The target is a DUF4844 domain-containing protein from Duganella.

Target sequence, numbered from its first residue: MNYDPLVEVIDAPIEIDESTVTKLHILKMVEKFGSLPGENTAEEKQRLSTVLNDLLGRLIDGVQANPSKLWVLAEFQRSLCLVENEDTEGREHFGAELESIMDVLRIESSDGLLAAYLGGI

Starting nanobody, numbered the same way: DVQLVESGGGSVQAGGSLRLSCAASGKTSSIRYMGWFRQAPGKEREGVAAGFTRSGSTYYADSVKGRFTVSLDNAENTVYLQMNSLKPEDTALYYCAALADSSGTFRWADLEVYWGQGTQVTVSS

Computed backbone of the complex, before any changes:
Amino acid sequence: MNYDPLVEVIDAPIEIDESTVTKLHILKMVEKFGSLPGENTAEEKQRLSTVLNDLLGRLIDGVQANPSKLWVLAEFQRSLCLVENEDTEGREHFGAELESIMDVLRIESSDGLLAAYLGGI
Amino acid sequence: DVQLVESGGGSVQAGGSLRLSCAASGKTSSIRYMGWFRQAPGKEREGVAAGFTRSGSTYYADSVKGRFTVSLDNAENTVYLQMNSLKPEDTALYYCAALADSSGTFRWADLEVYWGQGTQVTVSS
Repeated sequence: MNYDPLVEVIDAPIEIDESTVTKLHILKMVEKFGSLPGENTAEEKQRLSTVLNDLLGRLIDGVQANPSKLWVLAEFQRSLCLVENEDTEGREHFGAELESIMDVLRIESSDGLLAAYLGGI
Repeated sequence: DVQLVESGGGSVQAGGSLRLSCAASGKTSSIRYMGWFRQAPGKEREGVAAGFTRSGSTYYADSVKGRFTVSLDNAENTVYLQMNSLKPEDTALYYCAALADSSGTFRWADLEVYWGQGTQVTVSS
């Protein structure tokens, strides 16, 4: 049986108001991966930014109708599948950006979802 | 604790220019972000351009990149949007927004969001 880390997520309601949605919009406009160190390239930043901004778009479109930790983390999982084979620095920075989104949404833990895809970061 | 007042909207022909202003008052030292959003009739509100006070970074939507410039005047607590080469699709109600960090934690959860009332921009062909 293939293991799906989403099954470990403990669902909870999240409180969504206009401020929450505005912060997601502002996150979508912020330069992502600006501190990506070492051998990063414009191409790597663009690739990771595209994945993250697509996630933010889906959250903006759907989170008011689906104010649920499980729903949000299921949307995270779709994006995590696209970046799980990135190098260590890329995965670490992608995880940090996801934690900013969790902070906006007041989600304290991914219940192991991020670690399952990003390697314990 | 922060108030934002936009000005500078109006009507212009395609190819023209406008300069929007957003003056902040109140506890302005806590502001970390000032930016512009717009909403055309029947469309969702979208981000246009932004300035970050700490890093000095700016960001532009692809549809306005190269035509619009955002700038900050810290002495006047004012953000500007210079809009050049205006097109009919730029027609919208333009809003100023600010994020303020009065707690000093710099956590997204603790940032306060403020909006202006909006200023209309109309671009005729």

The structures here are computed models, and the binding outcomes are likewise estimates calculated from predicted interfaces; nothing has been measured.

Q: Is the tryptophan 108 to leucine variant, altered in the third binding loop (CDR3), predicted to bind the target more strongly?

A: No, its predicted binding is comparable, so the running best stays as it was. Trp108 touches the target's Lys23, Ile26, Leu27, Ser100, Asp103 and Val104, and its backbone hydrogen-bonds to Lys23 and Asp103. Leu108 keeps Lys23, Ile26, Leu27 and Val104 but loses both hydrogen bonds. Elsewhere, the backbones of the binder's Arg45 and Gly47 each gain one to the target's His25. Those gains may offset the losses, since leucine is smaller but still greasy.

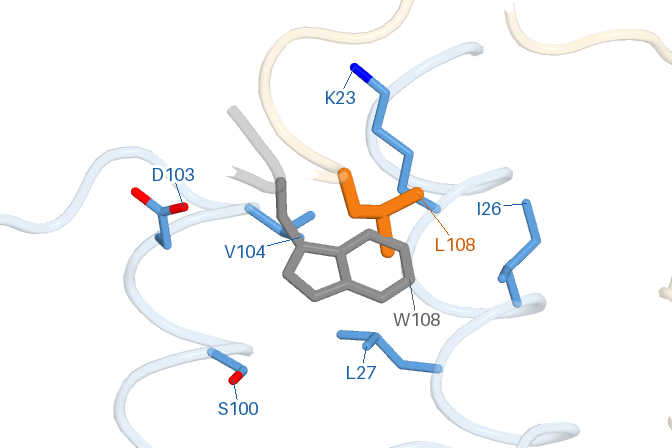
Close-up of tryptophan 108 to leucine, with the old side chain in gray, the new one in orange, and the target's Lys23, Ile26, Leu27, Ser100, Asp103 and Val104 in blue. Dashes in these pictures mark polar contacts in a single prediction; the text counts only contacts that most of the models share.

Q: I wonder if you could help me understand the effect of aspartate 110 to tryptophan, also in CDR3, on how well the binder recognises the target.

A: Predicted recognition looks essentially the same, and the running best is kept. Asp110 makes only a glancing contact with the target's Lys23. Trp110 is far larger and aromatic, yet it manages just slight contact with Lys23 and Arg106. The likely reading is that this position sits at the margin of the interface, where extra bulk finds little to hold.

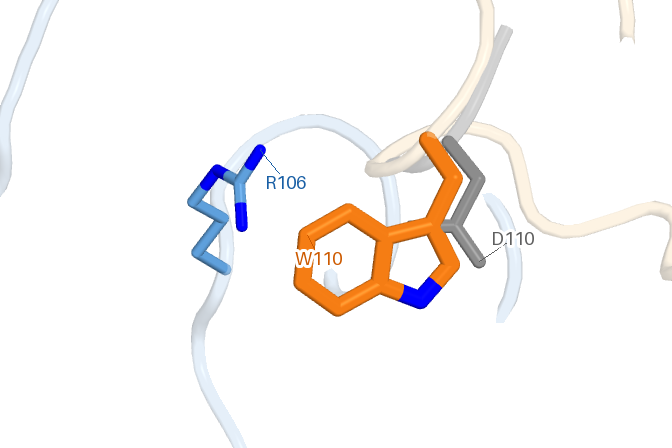
Close-up of aspartate 110 to tryptophan, with the target's Arg106.

Q: I would like to ask, if you don't mind, whether alanine 109 to tyrosine is bad news for the binder. The residue lies in CDR3, right beside Trp108.

A: It is predicted to be neither good nor bad, so the running best doesn't change. Ala109 hydrogen-bonds through its backbone to the target's Lys23 and Arg106, and touches Asp103 and Arg106. Tyr109 keeps the backbone bond to Lys23 and still hydrogen-bonds to Arg106, though no longer through its backbone. It gives up the contact with Asp103. Most of the original interaction survives, which probably explains the even result.

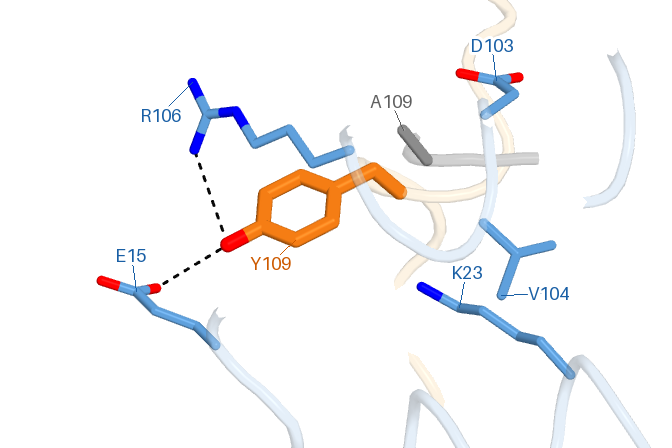
Close-up of alanine 109 to tyrosine, with the target's Glu15, Lys23, Asp103, Val104 and Arg106.

Q: Does tyrosine 59 to arginine, in the second binding loop (CDR2), weaken the interaction between the binder and the target?

A: Yes, it is predicted to weaken the interaction, and the replacement is dropped. Tyr59 lies against the target's Met29, Val30 and Glu31. Arg59 forms a salt bridge with Glu31 and still touches Met29, but loses Val30. The opposite charges pair up as one would hope, yet that apparently doesn't repay the loss of an aromatic ring beside nonpolar neighbours.

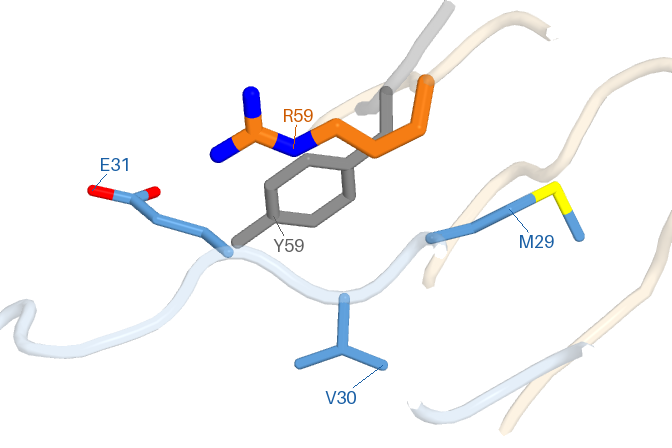
Close-up of tyrosine 59 to arginine, with the target's Met29, Val30 and Glu31.

Q: Could you please describe how the tyrosine 33 to lysine variant fares against the target compared with the running best? This residue is in the first binding loop (CDR1).

A: It fares far worse in the prediction, and the running best stands. Tyr33 rests against the target's Ile26, a nonpolar helix residue. Lys33 has only faint contact with Ile26 and Val30. A plausible reason is that a charged side chain gains nothing from such greasy partners, whereas an aromatic ring suits them.

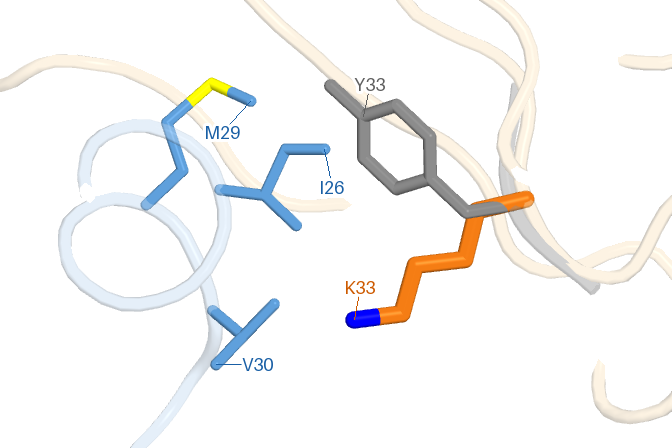
Close-up of tyrosine 33 to lysine, with the target's Ile26, Met29 and Val30.

Q: Is the variant with leucine 99 to proline and leucine 111 to asparagine, two CDR3 replacements made together, predicted to bind the target more strongly?

A: No, it is predicted to bind far more weakly, so neither replacement is carried forward. Leu99 touches the target's Ile26, while Leu111 offers a backbone hydrogen bond to Lys23. With both changed, the model can't place either residue reliably against the target. Proline stiffens a backbone and asparagine is polar, so either could be at fault; this design can't separate them.

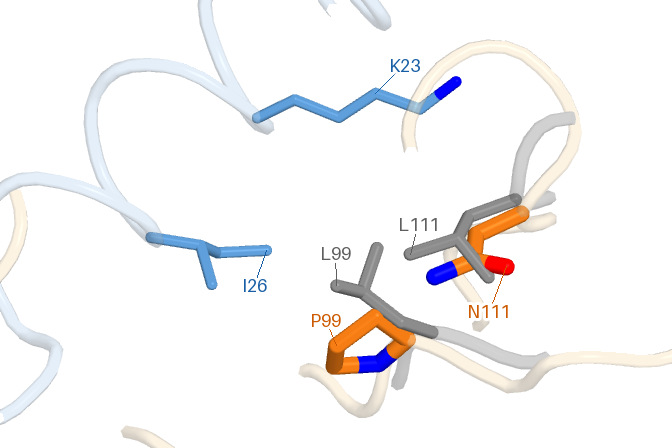
Close-up of leucine 99 to proline and leucine 111 to asparagine, with the target's Lys23 and Ile26.

Q: I wonder if you could help me understand what leucine 99 to phenylalanine, at the same CDR3 position, does to recognition of the target.

A: Recognition is predicted to stay about the same, and the running best remains. Leu99 touches the target's Ile26; Phe99 keeps that contact and adds Thr22. Meanwhile the binder's Phe52, in CDR2, loses its contact with Val30. Both side chains at 99 are nonpolar and suit Ile26, which probably explains why the swap is tolerated.

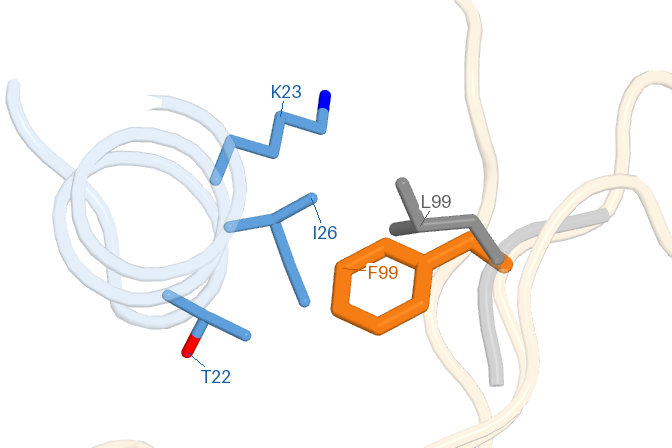
Close-up of leucine 99 to phenylalanine, with the target's Thr22, Lys23 and Ile26.

Q: I would like to ask whether tryptophan 108 to tyrosine, joined by aspartate 110 to serine, is bad news for binding.

A: Yes, the prediction is bad news, and the running best is retained. Tyr108 keeps the backbone hydrogen bonds to the target's Lys23 and Asp103 and touches Leu27, Ser100 and Val104, but its side chain loses Ile26. Ser110, like Asp110, only grazes Lys23. Ala109 also loses contact with Arg106. Lost nonpolar contact may contribute, but the two replacements can't be judged separately here.

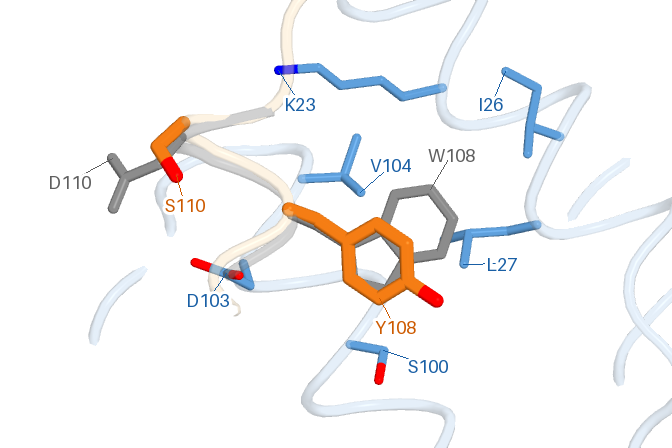
Close-up of tryptophan 108 to tyrosine and aspartate 110 to serine, with the target's Lys23, Ile26, Leu27, Ser100, Asp103 and Val104.

Q: Does combining tryptophan 108 to leucine with alanine 109 to tyrosine weaken the interaction between the binder and the target?

A: Yes, the interaction is predicted to weaken, and the pair is not kept. Leu108 touches the target's Lys23, Leu27 and Val104, without Ile26 and without tryptophan's backbone hydrogen bonds. Tyr109 touches Asp103, Val104 and Arg106 but hydrogen-bonds only to Lys23. Each replacement alone came out level, so the neighbours seem to depend on each other: together they lose Ile26 and the hydrogen bond to Arg106.

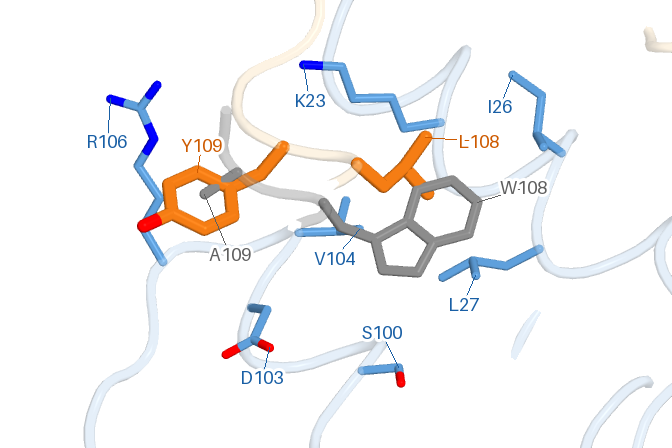
Close-up of tryptophan 108 to leucine and alanine 109 to tyrosine, with the target's Lys23, Ile26, Leu27, Ser100, Asp103, Val104 and Arg106.

Q: Could you please describe how the variant with serine 55 to threonine in CDR2 and glutamate 112 to lysine in CDR3 fares compared with the running best?

A: It is predicted to fare about equally, so the running best holds. Neither original residue has a steady contact with the target, and neither newcomer gains one. Even the reversal of charge at 112 makes no visible difference, presumably because the target is not within reach.

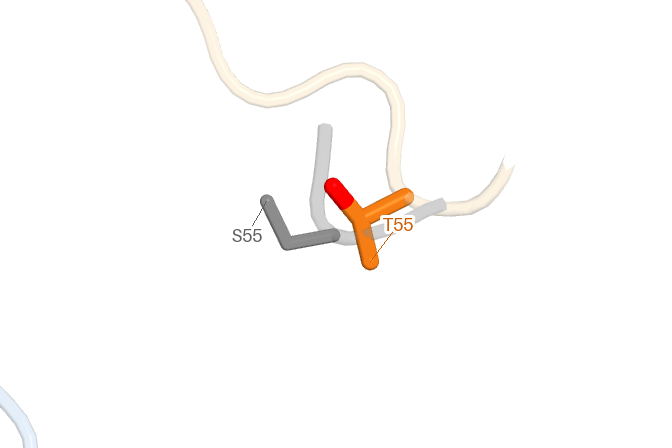
Close-up of serine 55 to threonine, where no target residue is close enough to be drawn.

Q: Is the variant with alanine 100 to serine and arginine 107 to asparagine, both in CDR3, predicted to bind the target more strongly?

A: Yes, it is predicted to bind more strongly, and it becomes the running best with both replacements. The contacts don't explain why. Arg107 has a salt bridge with the target's Asp103, while Asn107 makes only slight contact there. Trp108 loses its backbone hydrogen bond to Asp103, and Ala109 stops touching that residue. Position 100 has no steady contact before or after. The credit can't be divided between the two.

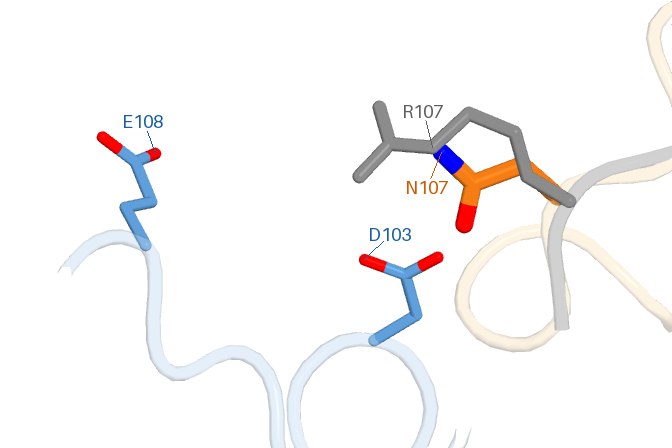
Close-up of arginine 107 to asparagine, with the target's Asp103 and Glu108.

Q: I wonder if you could help me understand the effect of leucine 111 to phenylalanine, in CDR3, on recognition of the target.

A: Recognition is predicted to improve, and Phe111 joins the running best. Its backbone keeps the hydrogen bond to the target's Lys23 that Leu111 had, and its side chain adds no direct contact. The changes lie nearby: the binder's Tyr33, Phe37 and Phe52 all now touch Met29, while Phe37 gives up Thr22 and Ile26 and Tyr59 gives up Val30. Perhaps the larger ring helps this aromatic group settle around Met29.

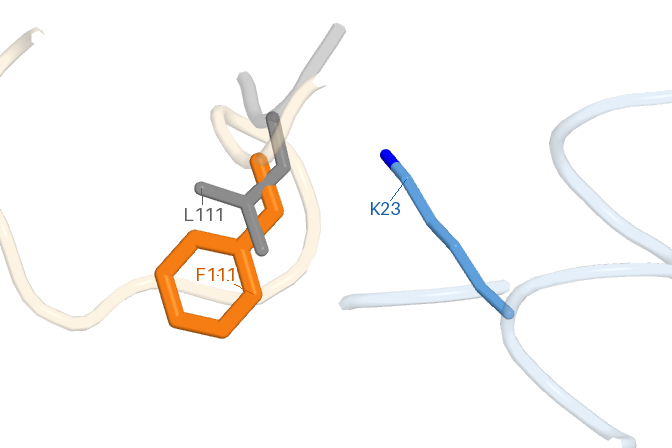
Close-up of leucine 111 to phenylalanine, with the target's Lys23.

Q: I would like to ask whether threonine 53 to valine in CDR2, together with tryptophan 108 to leucine in CDR3, is bad news for the binder.

A: The prediction is neither good nor bad, and the running best is unchanged. Position 53 has no steady contact either way. Trp108 now touches the target's Lys23, Ile26, Leu27, Val30, Ser100 and Val104; Leu108 loses Val30, Ser100 and the backbone hydrogen bond to Lys23. Tyr33, Phe37 and Phe52 leave Met29, though Tyr33 gains Val30 and Phe37 regains Thr22 and Ile26. Again, leucine's nonpolar character may be enough.

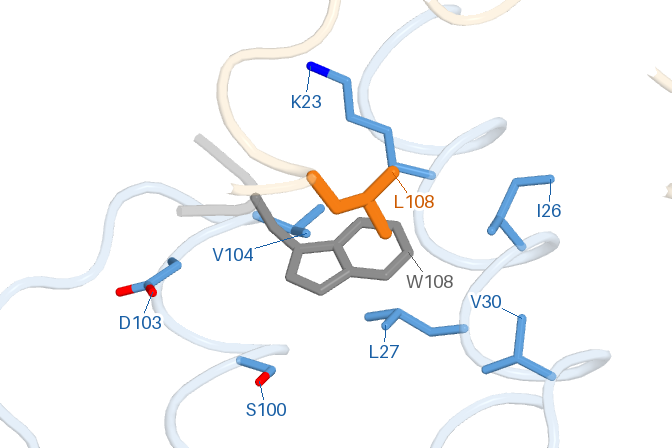
Close-up of tryptophan 108 to leucine, with the target's Lys23, Ile26, Leu27, Val30, Ser100, Asp103 and Val104.

Q: Does asparagine 107 to glutamate, in CDR3, weaken the interaction between the binder and the target?

A: Yes, it is predicted to weaken it, and Asn107 stays. Asn107 touches the target's Asp103; Glu107 puts a second negative charge near it, and like charges repel. The contacts of Tyr33, Phe37 and Phe52 with Met29 also vanish, although Tyr59 regains Val30 and Glu31. Repulsion at Asp103 is the likeliest cause.

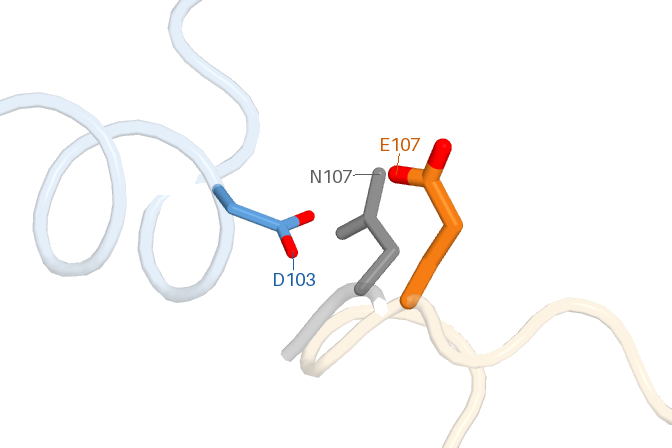
Close-up of asparagine 107 to glutamate, with the target's Asp103.

Q: Could you please describe how threonine 53 to valine, this time alone, fares against the running best?

A: It is predicted to fare about equally, so Thr53 remains. Neither side chain has a steady contact with the target, so trading a polar one for a nonpolar one of similar size probably has little to act on.

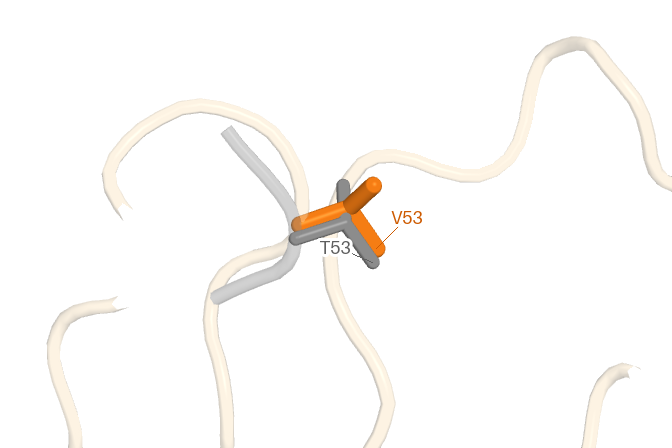
Close-up of threonine 53 to valine, where no target residue is close enough to be drawn.

The overall best is therefore the starting nanobody with serine 100, asparagine 107 and phenylalanine 111, and it is predicted to bind better than the start.

Final sequence: DVQLVESGGGSVQAGGSLRLSCAASGKTSSIRYMGWFRQAPGKEREGVAAGFTRSGSTYYADSVKGRFTVSLDNAENTVYLQMNSLKPEDTALYYCAALSDSSGTFNWADFEVYWGQGTQVTVSS

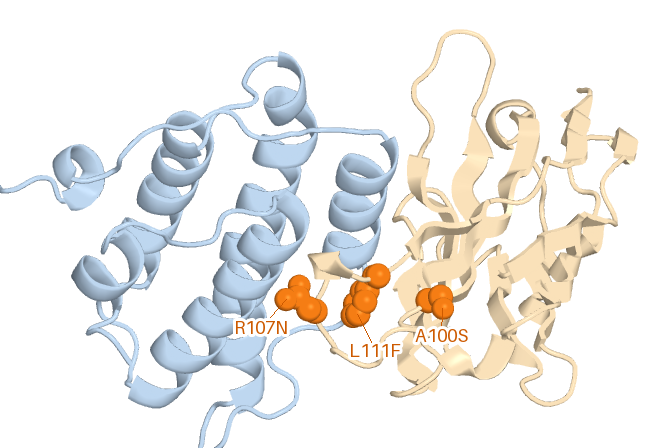
The whole final complex, with the target in pale blue, the binder in pale orange, and the side chains that differ from the start as orange spheres.

What does this target want from a binder? The predictions favor a nonpolar, largely aromatic surface against Ile26, Met29 and Val30. Tyr33 and Tyr59 should stay aromatic: lysine at 33 and arginine at 59 both lose ground, even when arginine gains a salt bridge. Position 99 accepts leucine or phenylalanine; proline there is suspect, though it was tried only alongside asparagine 111. Phenylalanine is favored over leucine at 111.

Position 108 suits tryptophan, with leucine a fair substitute unless tyrosine also occupies 109. Tyrosine at 108 looks poor, but was tried only with serine 110. Near Asp103, avoid a negative charge at 107; neutral asparagine looks better than arginine, though that gain arrived with serine 100. Phe37, Phe52 and Val113 also line the interface but were never varied. Positions 53, 55, 110 and 112 offer little leverage in these predictions.